Tuning a nanobody against L-rhamnose mutarotase

The target is L-rhamnose mutarotase from an unclassified Microbacterium: MSTVVEGYRTRLRHGAAERYARTHARIPEHLHAALTRCGLVRWRIWVDGETVFHVIETRDGRERMVERMSALPQVDPAWDAAIAALVDDDPDGSAPLPLVWDSILG

The starting nanobody, numbered sequentially along its chain, is: QVQLVESGGGLVQAGDSLRLSCAASGRTSNVIKLGWFRQAPGKERERVASILRNSDGTDYADSVKGRFTISRDNAKRTLYLQMNTLKPEDTAVYYCAAHFIVGATYWGQGTQVTVSS

The two are predicted to dock like this:
């Protein structure tokens, strides 16, 4: 069964880029395990100023992974709070970006 | 799955107050931030206010500071927006939003607020 790869972006509050990167250098092992159990295969994150680019590979889509995560007790309240303080409220970062070319499928 | 249902909108006069409510149902354990957004006719949707799930962090658009207050009642799983000193410029559909750790955002259907002169 093939995986699903999606790209999207999120926004950071002004000046949050370094702290955001440091927070992700030490992702808690129990959080990573929960994400994997819910369908995460690979998640790569790039930061450019206040824009965060994500490429996420999941078993059956980011939406399904979020649904499974939502069915769990809160996995890491302290980590969630740290991230919430760094991200901007901008709703535009939720939608997937259109894929314009794939060197394997083309 | 998270479901969000807004209520409390209506038609009021300039200077009046309204309180919006957003009831959350389903599984909310991994929501990290909650917020109110609005969209006026012919305009893009804009952030009104946000609040962190488990701390005192709030944020407001400049246009509503001092007039609007966001709050939540975790026991009732309800988000509130107290809107005081309403102006015609506040006329919009108001949306409740829940933000999740993976960057996903869930939206309610919206509630209309109309402020007449």
């Amino acid at each position: 069964m093939s995986t699903v790869v999606e790209g999207y972006r999120t926004r950071l509050r002004h000046g949050a880029a370094e702290r955001y990167a440091r927070t992700h250098a030490r992702i808690p092992e129990h959080l990573h395990a929960a994400l994997t159990r819910c369908g995460l295969v690979r998640w790569r994150i790039w930061v450019d100023g206040e824009t965060v680019f994500h490429v996420i590979e999941t078993r059956d889509g980011r939406e399904r992974m979020v649904e499974r995560m939502s069915a769990l007790p809160q996995v890491d309240p302290a980590w969630d709070a740290a991230i919430a303080a760094l991200v901007d409220d901008d709703p535009d970062g939720s939608a997937p970006l259109p894929l314009v070319w794939d060197s394997i499928l083309g | 799955q998270v479901q969000l249902v807004e209520s409390g909108g209506g038609l009021v006069q300039a200077g009046d107050s309204l309180r919006l409510s957003c009831a959350a149902s389903g599984r909310t354990s991994n929501v990290i931030k909650l917020g109110w957004f609005r969209q006026a006719p012919g305009k893009e949707r804009e952030r009104v206010a946000s609040i962190l799930r488990n701390s005192d962090g709030t944020d407001y658009a400049d246009s509503v500071k001092g007039r609007f207050t966001i709050s939540r009642d975790n026991a009732k799983r309800t988000l509130y927006l107290q809107m005081n000193t309403l102006k015609p410029e506040d006329t919009a559909v108001y949306y409740c939003a829940a933000h999740f750790i993976v960057g996903a955002t869930y939206w309610g259907q919206g509630t209309q607020v109309t402020v007449s002169s």

Every structure and every effect on binding described here comes from computation, and none has been measured in an experiment.

What happens when the nanobody's Lys33, in its first binding loop, CDR1, changes to Met? The starting design has no reliable placement on the target, so the lysine has no known partners. The mutant is predicted to bind more weakly. Its placement is just as uncertain, leaving no contacts to explain the cost of removing the charge.

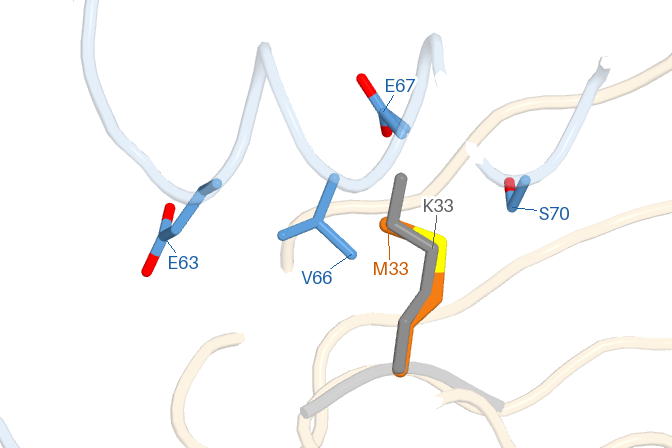
Lys33 to Met near target Glu63, Val66, Glu67 and Ser70, with the old binder laid onto the new pose, the old side chain gray, the new one orange and target residues blue. Here and below, any dashes link polar atoms that lie close in one sampled model; the discussion ignores those that don't recur across predictions.

How about Val102 to Pro together with Gly103 to Ala, in CDR3? Neither original residue has contacts we can trust. The predicted effect is negative, and the binding mode stays unresolved. Both mutations restrict the backbone, which may not suit this loop, but their effects cannot be separated.

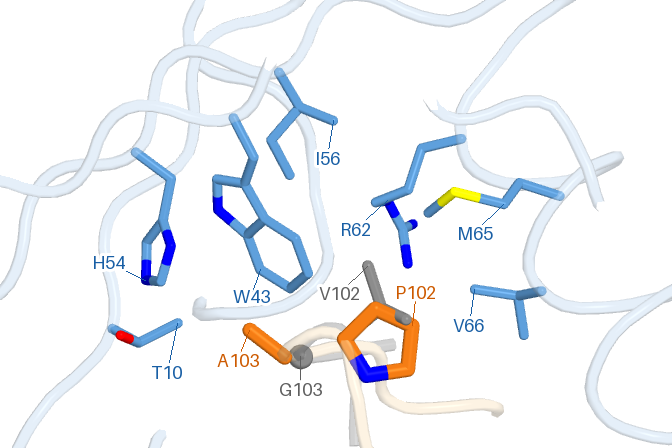
Val102 to Pro and Gly103 to Ala, with target Trp43, Arg62, Met65 and Val66.

What does a large aromatic do at position 33? This step changes Lys33 to Trp, again without knowing what the lysine touches. The mutation is predicted to be damaging, and no dependable pose emerges. Two quite different hydrophobic replacements fall short, hinting that the lysine's charge is useful.

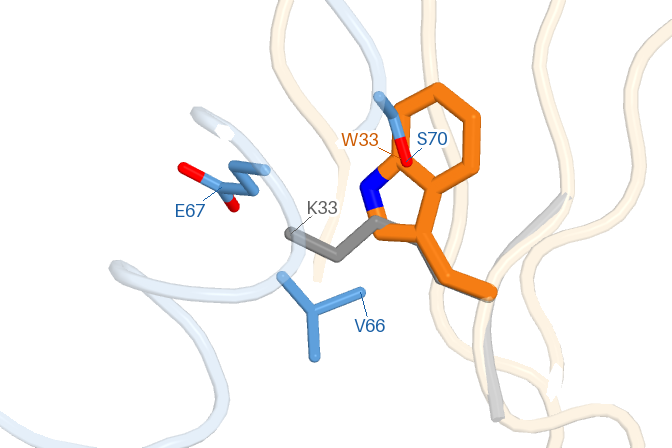
Lys33 to Trp near target Val66, Glu67 and Ser70, with the old binder laid onto the new pose.

What comes of pairing Ser50 to Gly in CDR2 with Thr105 to His in CDR3? The partners of both hydroxyl side chains are unknown at this stage. Weaker binding is predicted. With the complex still undefined, there is no structural explanation, and the starting design remains the current lead.

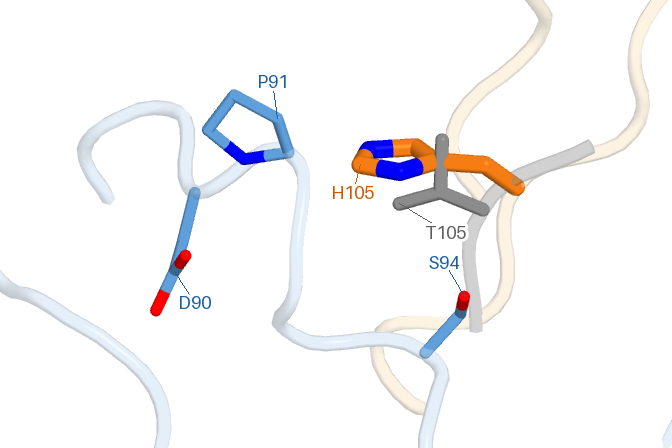
Thr105 to His, with target Asp90, Pro91 and Ser94.

Does side-chain shape matter at position 52? Leu52 to Ile, in CDR2, swaps a residue with no established contacts for its isomer. The design is predicted to bind more tightly and becomes the current lead. A credible pose now appears, with Ile52 resting on the target's Ala81, Ala84 and Ala85. Alanines make a shallow, nonpolar patch on a helix, and a side chain that branches close to the backbone probably fits it well.

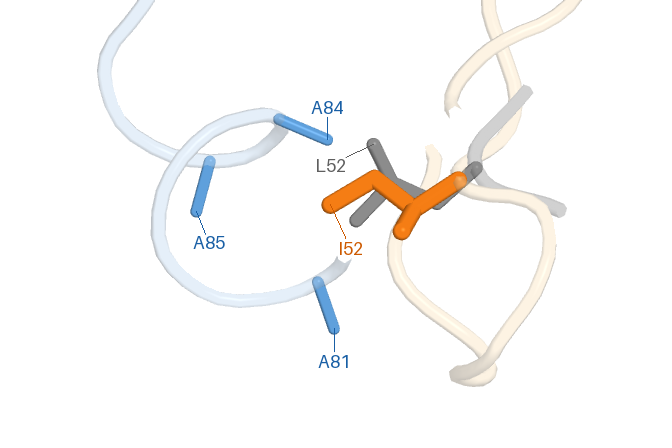
Leu52 to Ile, with target Ala81, Ala84 and Ala85.

What about Ile32 to Tyr, in CDR1? The isoleucine lies against the same helix, at target Asp80 and Ala84. The predicted effect is strongly negative. The nanobody no longer settles into a clear pose, perhaps because a long, rigid ring cannot fit where the isoleucine sits.

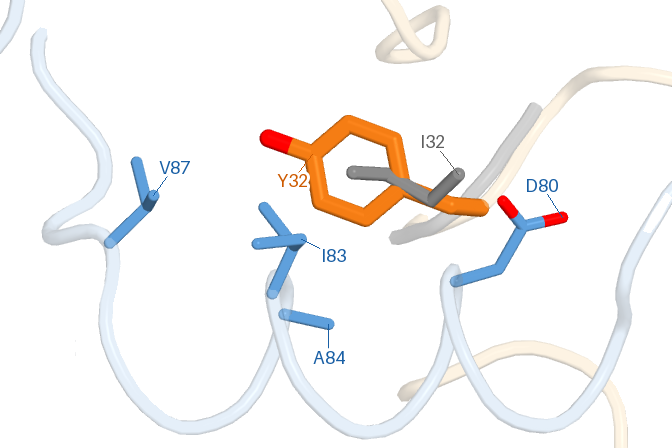
Ile32 to Tyr, with target Asp80, Ile83, Ala84 and Val87.

How does the current lead respond to Arg27 to Gln plus Ile52 to Phe? Arg27, in CDR1, touches target Ser70 and Ala71, while Ile52 covers the three alanines. This pair is predicted to bind much more weakly, and the pose becomes uncertain. The ring may crowd the alanine patch, though the shorter, uncharged residue at 27 could also contribute.

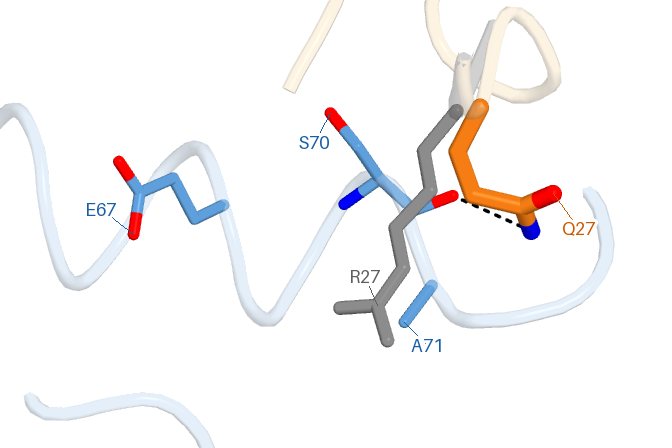
Arg27 to Gln, with target Glu67, Ser70 and Ala71.

And if Ile52 to Tyr comes with Asn54 to Val? Close to Ile52 and its alanine patch, the nanobody's Asn54 hydrogen-bonds to target Gln74 and leans on target Pro77. The combination is predicted to be very damaging. No trustworthy pose remains. Valine's side chain cannot make that hydrogen bond and tyrosine adds bulk, so either could be responsible.

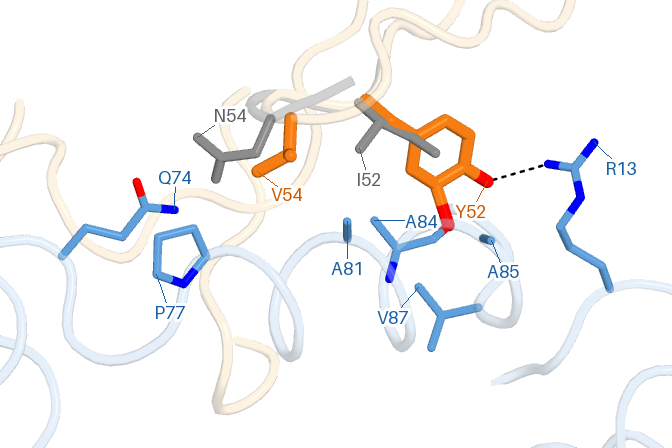
Ile52 to Tyr and Asn54 to Val, with target Gln74, Pro77, Ala81, Ala84 and Ala85.

What does Ile52 to Trp do on its own? Here only the residue facing target Ala81, Ala84 and Ala85 changes. Predicted binding is far weaker, and the defined pose disappears. One large ring at this position is therefore enough, which supports the idea that the patch rewards a close fit over extra hydrophobic surface.

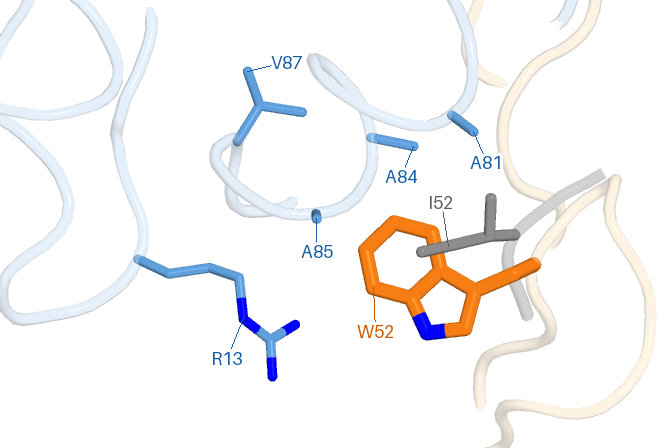
Ile52 to Trp, with target Arg13, Ala81, Ala84, Ala85 and Val87.

What is the effect of Ser50 to Gly, this time alone? In the current lead, the serine forms a hydrogen bond with target Asp89. The mutation is predicted to be damaging, and the placement turns unreliable. A hydroxyl is a good partner for a carboxylate, so losing it is a plausible cause, as is the extra backbone freedom of glycine.

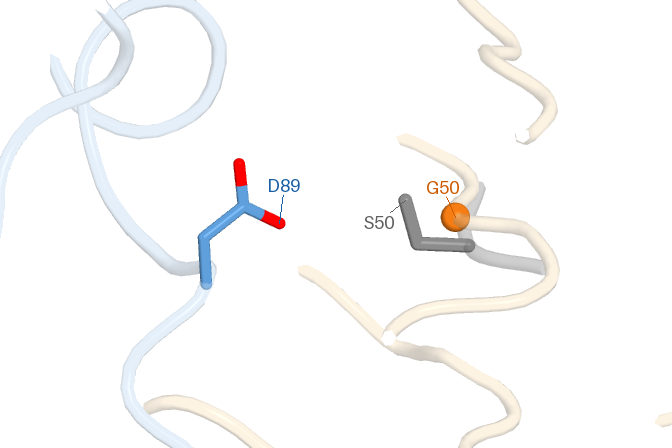
Ser50 to Gly, with target Asp89.

What follows from Arg53 to Met, in CDR2? The arginine only grazes target Gln74. The predicted effect is positive, and Met53 joins the current lead. The methionine itself makes no lasting contact with the target. Instead, the nanobody's Ser29 meets target Ser70 and forms a hydrogen bond between the two backbones, its Asn30 reaches target Gln74, and its Val102 loses touch with target Val66. The benefit seems indirect, perhaps from CDR1 seating differently.

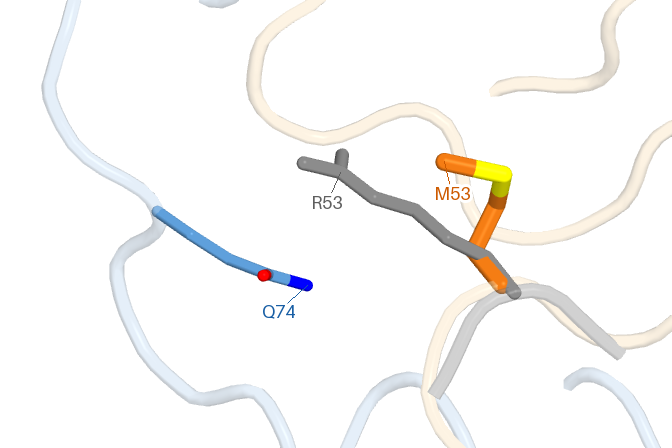
Arg53 to Met, with target Gln74.

How do Ile52 to Phe and Asn54 to Ser fare together? The original residues contact the alanine patch and target Gln74 and Pro77, respectively. The design is predicted to bind far more weakly and has no clear binding mode. That matches the other aromatics at 52, although serine may also be too short to stand in for asparagine.

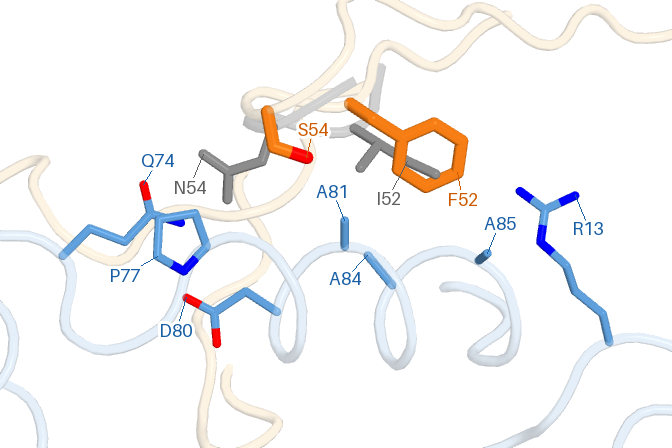
Ile52 to Phe and Asn54 to Ser, with target Gln74, Pro77, Ala81, Ala84 and Ala85.

What happens in CDR3 with Phe100 to Ile and Gly103 to Thr? The phenylalanine lies on target Val66 and Ser70, and the glycine's backbone hydrogen-bonds to target Ser94. The predicted effect is negative. Ile100 just brushes the old partners, while Thr103 trades the hydrogen bond for contact with target Thr10, Trp43 and His54. The nanobody's Val102 regains target Val66 and its Asn54 reaches target Ala81, but Ser29 loses target Ser70 and Asn30 loses target Met69. A side chain at 103 may shift the binder at CDR1's expense, though neither mutation is isolated.

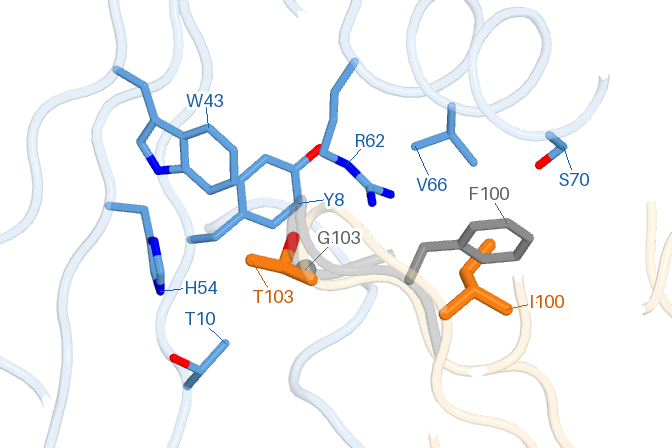
Phe100 to Ile and Gly103 to Thr, with target Thr10, Trp43, His54, Val66 and Ser70.

What if Ile52 goes back to Leu while Asn54 changes to Ser? This again alters the residues facing the three alanines and target Gln74. The step is predicted to be highly damaging, and the pose dissolves. Leucine also lacks a dependable pose in the starting design, so branching may matter as well as size. The serine's share is unknown.

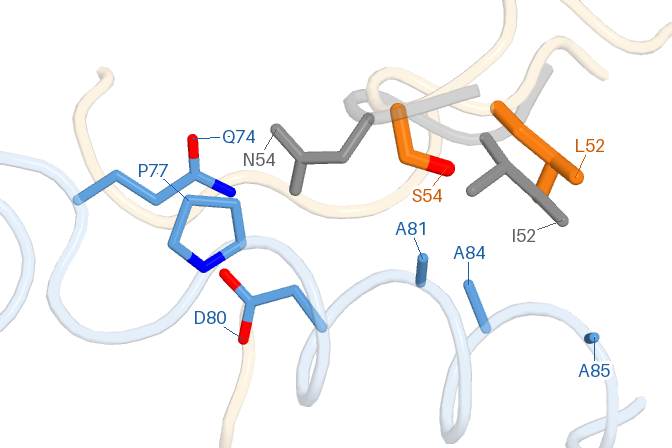
Ile52 to Leu and Asn54 to Ser, with target Gln74, Pro77, Ala81, Ala84 and Ala85.

What does His99 to Arg do in CDR3? The histidine has no consistent partner on the target. The mutant is predicted to bind much more tightly and takes over as the current lead. Arg99 lies along target Val87 and hydrogen-bonds to the backbone of target Asp88. Its length and positive charge probably suit this loop, which carries three consecutive aspartates. The nanobody's Ser29 and Asn54 also gain hydrogen bonds to the target backbone at Gln74 and Pro77, while Lys33 slips off target Ala84 and Ile52 off target Ala81.

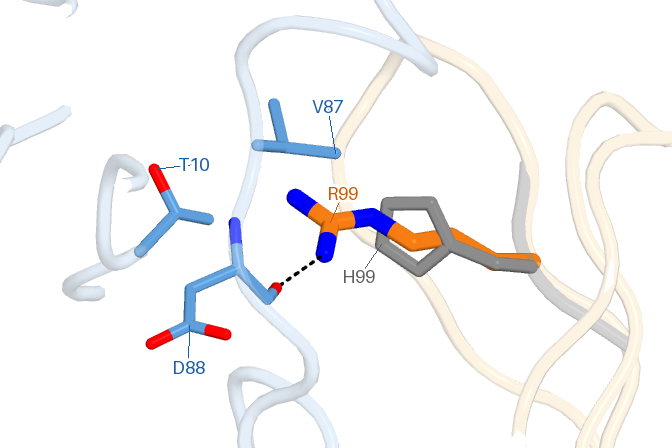
His99 to Arg, with target Thr10, Val87 and Asp88.

How do Asn30 to Thr and Phe100 to Ala play out? Asn30 hydrogen-bonds to the target backbone at Met69, Leu72, Pro73 and Val75 and touches Met69 and Gln74, while Phe100 sits on target Val66 and Ser70. The pair is predicted to be advantageous, and both are carried forward. Thr30 nestles against target Met69 and Ser70 without those hydrogen bonds, and Ala100 has no persistent contact.

Nearby, the nanobody's Ser29 changes how it bonds to the backbone of target Ser70 and now simply rests on target Gln74. Lys33 regains target Ala84, and Asn54 loses its bond to target Pro77. The contacts do not readily explain the gain. Smaller side chains may let the loops settle more comfortably, but neither mutation can take the credit alone.

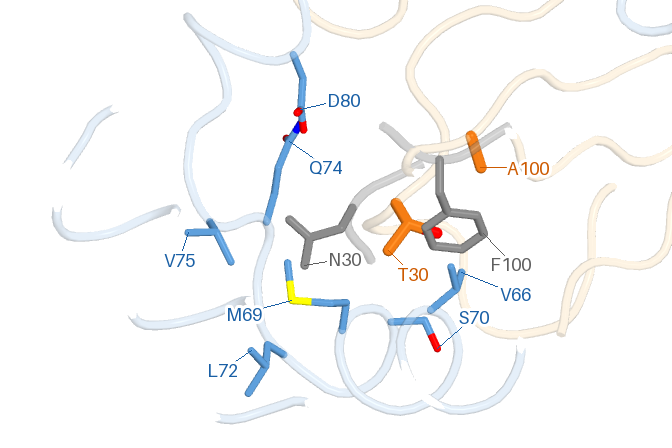
Asn30 to Thr and Phe100 to Ala, with target Val66, Met69, Ser70, Leu72 and Val75.

What about Gly103 to Val with Tyr106 to Ser, both in CDR3? The glycine skims target Tyr8, Thr10, Arg62 and Ser94, and the tyrosine only lightly meets target Val66. Binding is predicted to weaken, so the current lead stays. Val103 contacts target Tyr8, Thr10 and His54, and its backbone hydrogen-bonds to target Arg62, while Ser106 has no stable partner. In the framework, Phe37 loses target Asp90 and Arg45 loses its salt bridge to target Asp92. Those losses may outweigh the new packing, though either mutation could cause them.

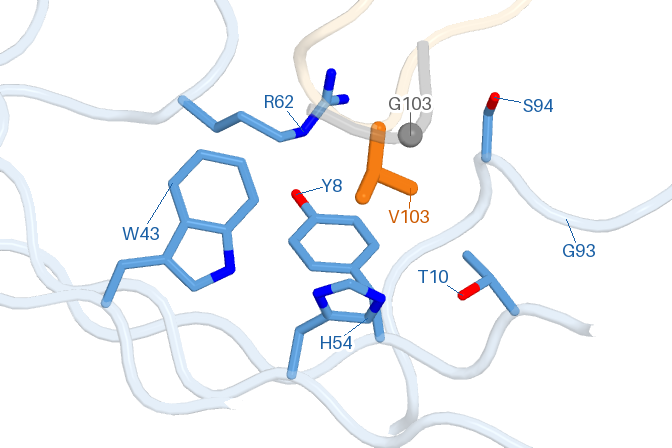
Gly103 to Val, with target Tyr8, Thr10, Trp43, His54 and Arg62.

The best design overall carries Asn30 to Thr, Leu52 to Ile, Arg53 to Met, His99 to Arg and Phe100 to Ala. It has a confidently modelled interface and is predicted to bind much more tightly than the start: QVQLVESGGGLVQAGDSLRLSCAASGRTSTVIKLGWFRQAPGKERERVASIIMNSDGTDYADSVKGRFTISRDNAKRTLYLQMNTLKPEDTAVYYCAARAIVGATYWGQGTQVTVSS

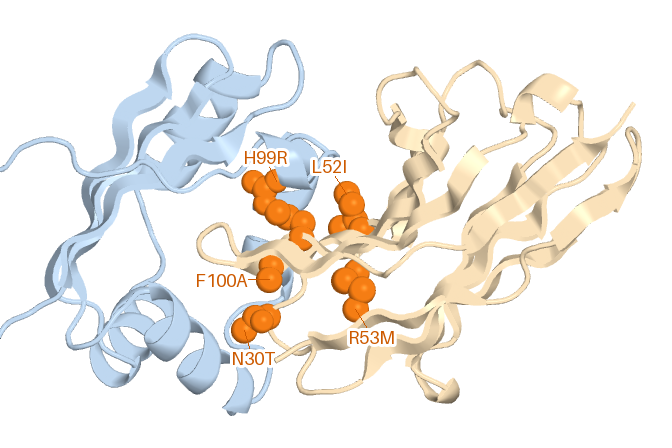
The whole final complex, with the target pale blue, the binder pale orange and side chains that differ from the start as orange spheres.

So what does this target want? On its helix from Asp80 to Ala85, the predictions favor compact, branched hydrophobic residues, namely the nanobody's Ile32 and Ile52. Along the target's acidic loop, they favor positive charges and hydrogen-bond donors. The nanobody's Lys33 and Arg47 form salt bridges with target Asp89, Ser50 hydrogen-bonds to it, Arg45 pairs with target Asp92, and Arg99 reaches the backbone of target Asp88. The nanobody's Phe37 and Trp107 cover target Pro91, and its Asp59 pairs with target Arg13.

Around target Met69 to Pro77, the preferred design uses small polar residues, Ser29, Thr30 and Asn54. Its Val102 supplies a hydrophobic contact among target Tyr8, Trp43, Met65 and Val66. Uncharged Met53 and small Ala100 are part of it despite making no steady contacts.

The predictions argue against tyrosine at nanobody position 32, aromatics or leucine at 52, hydrophobic replacements for Lys33 and removing the hydroxyl at 50. They also lean toward keeping Asn54 and Gly103, with less certainty, since those only ever change alongside another residue.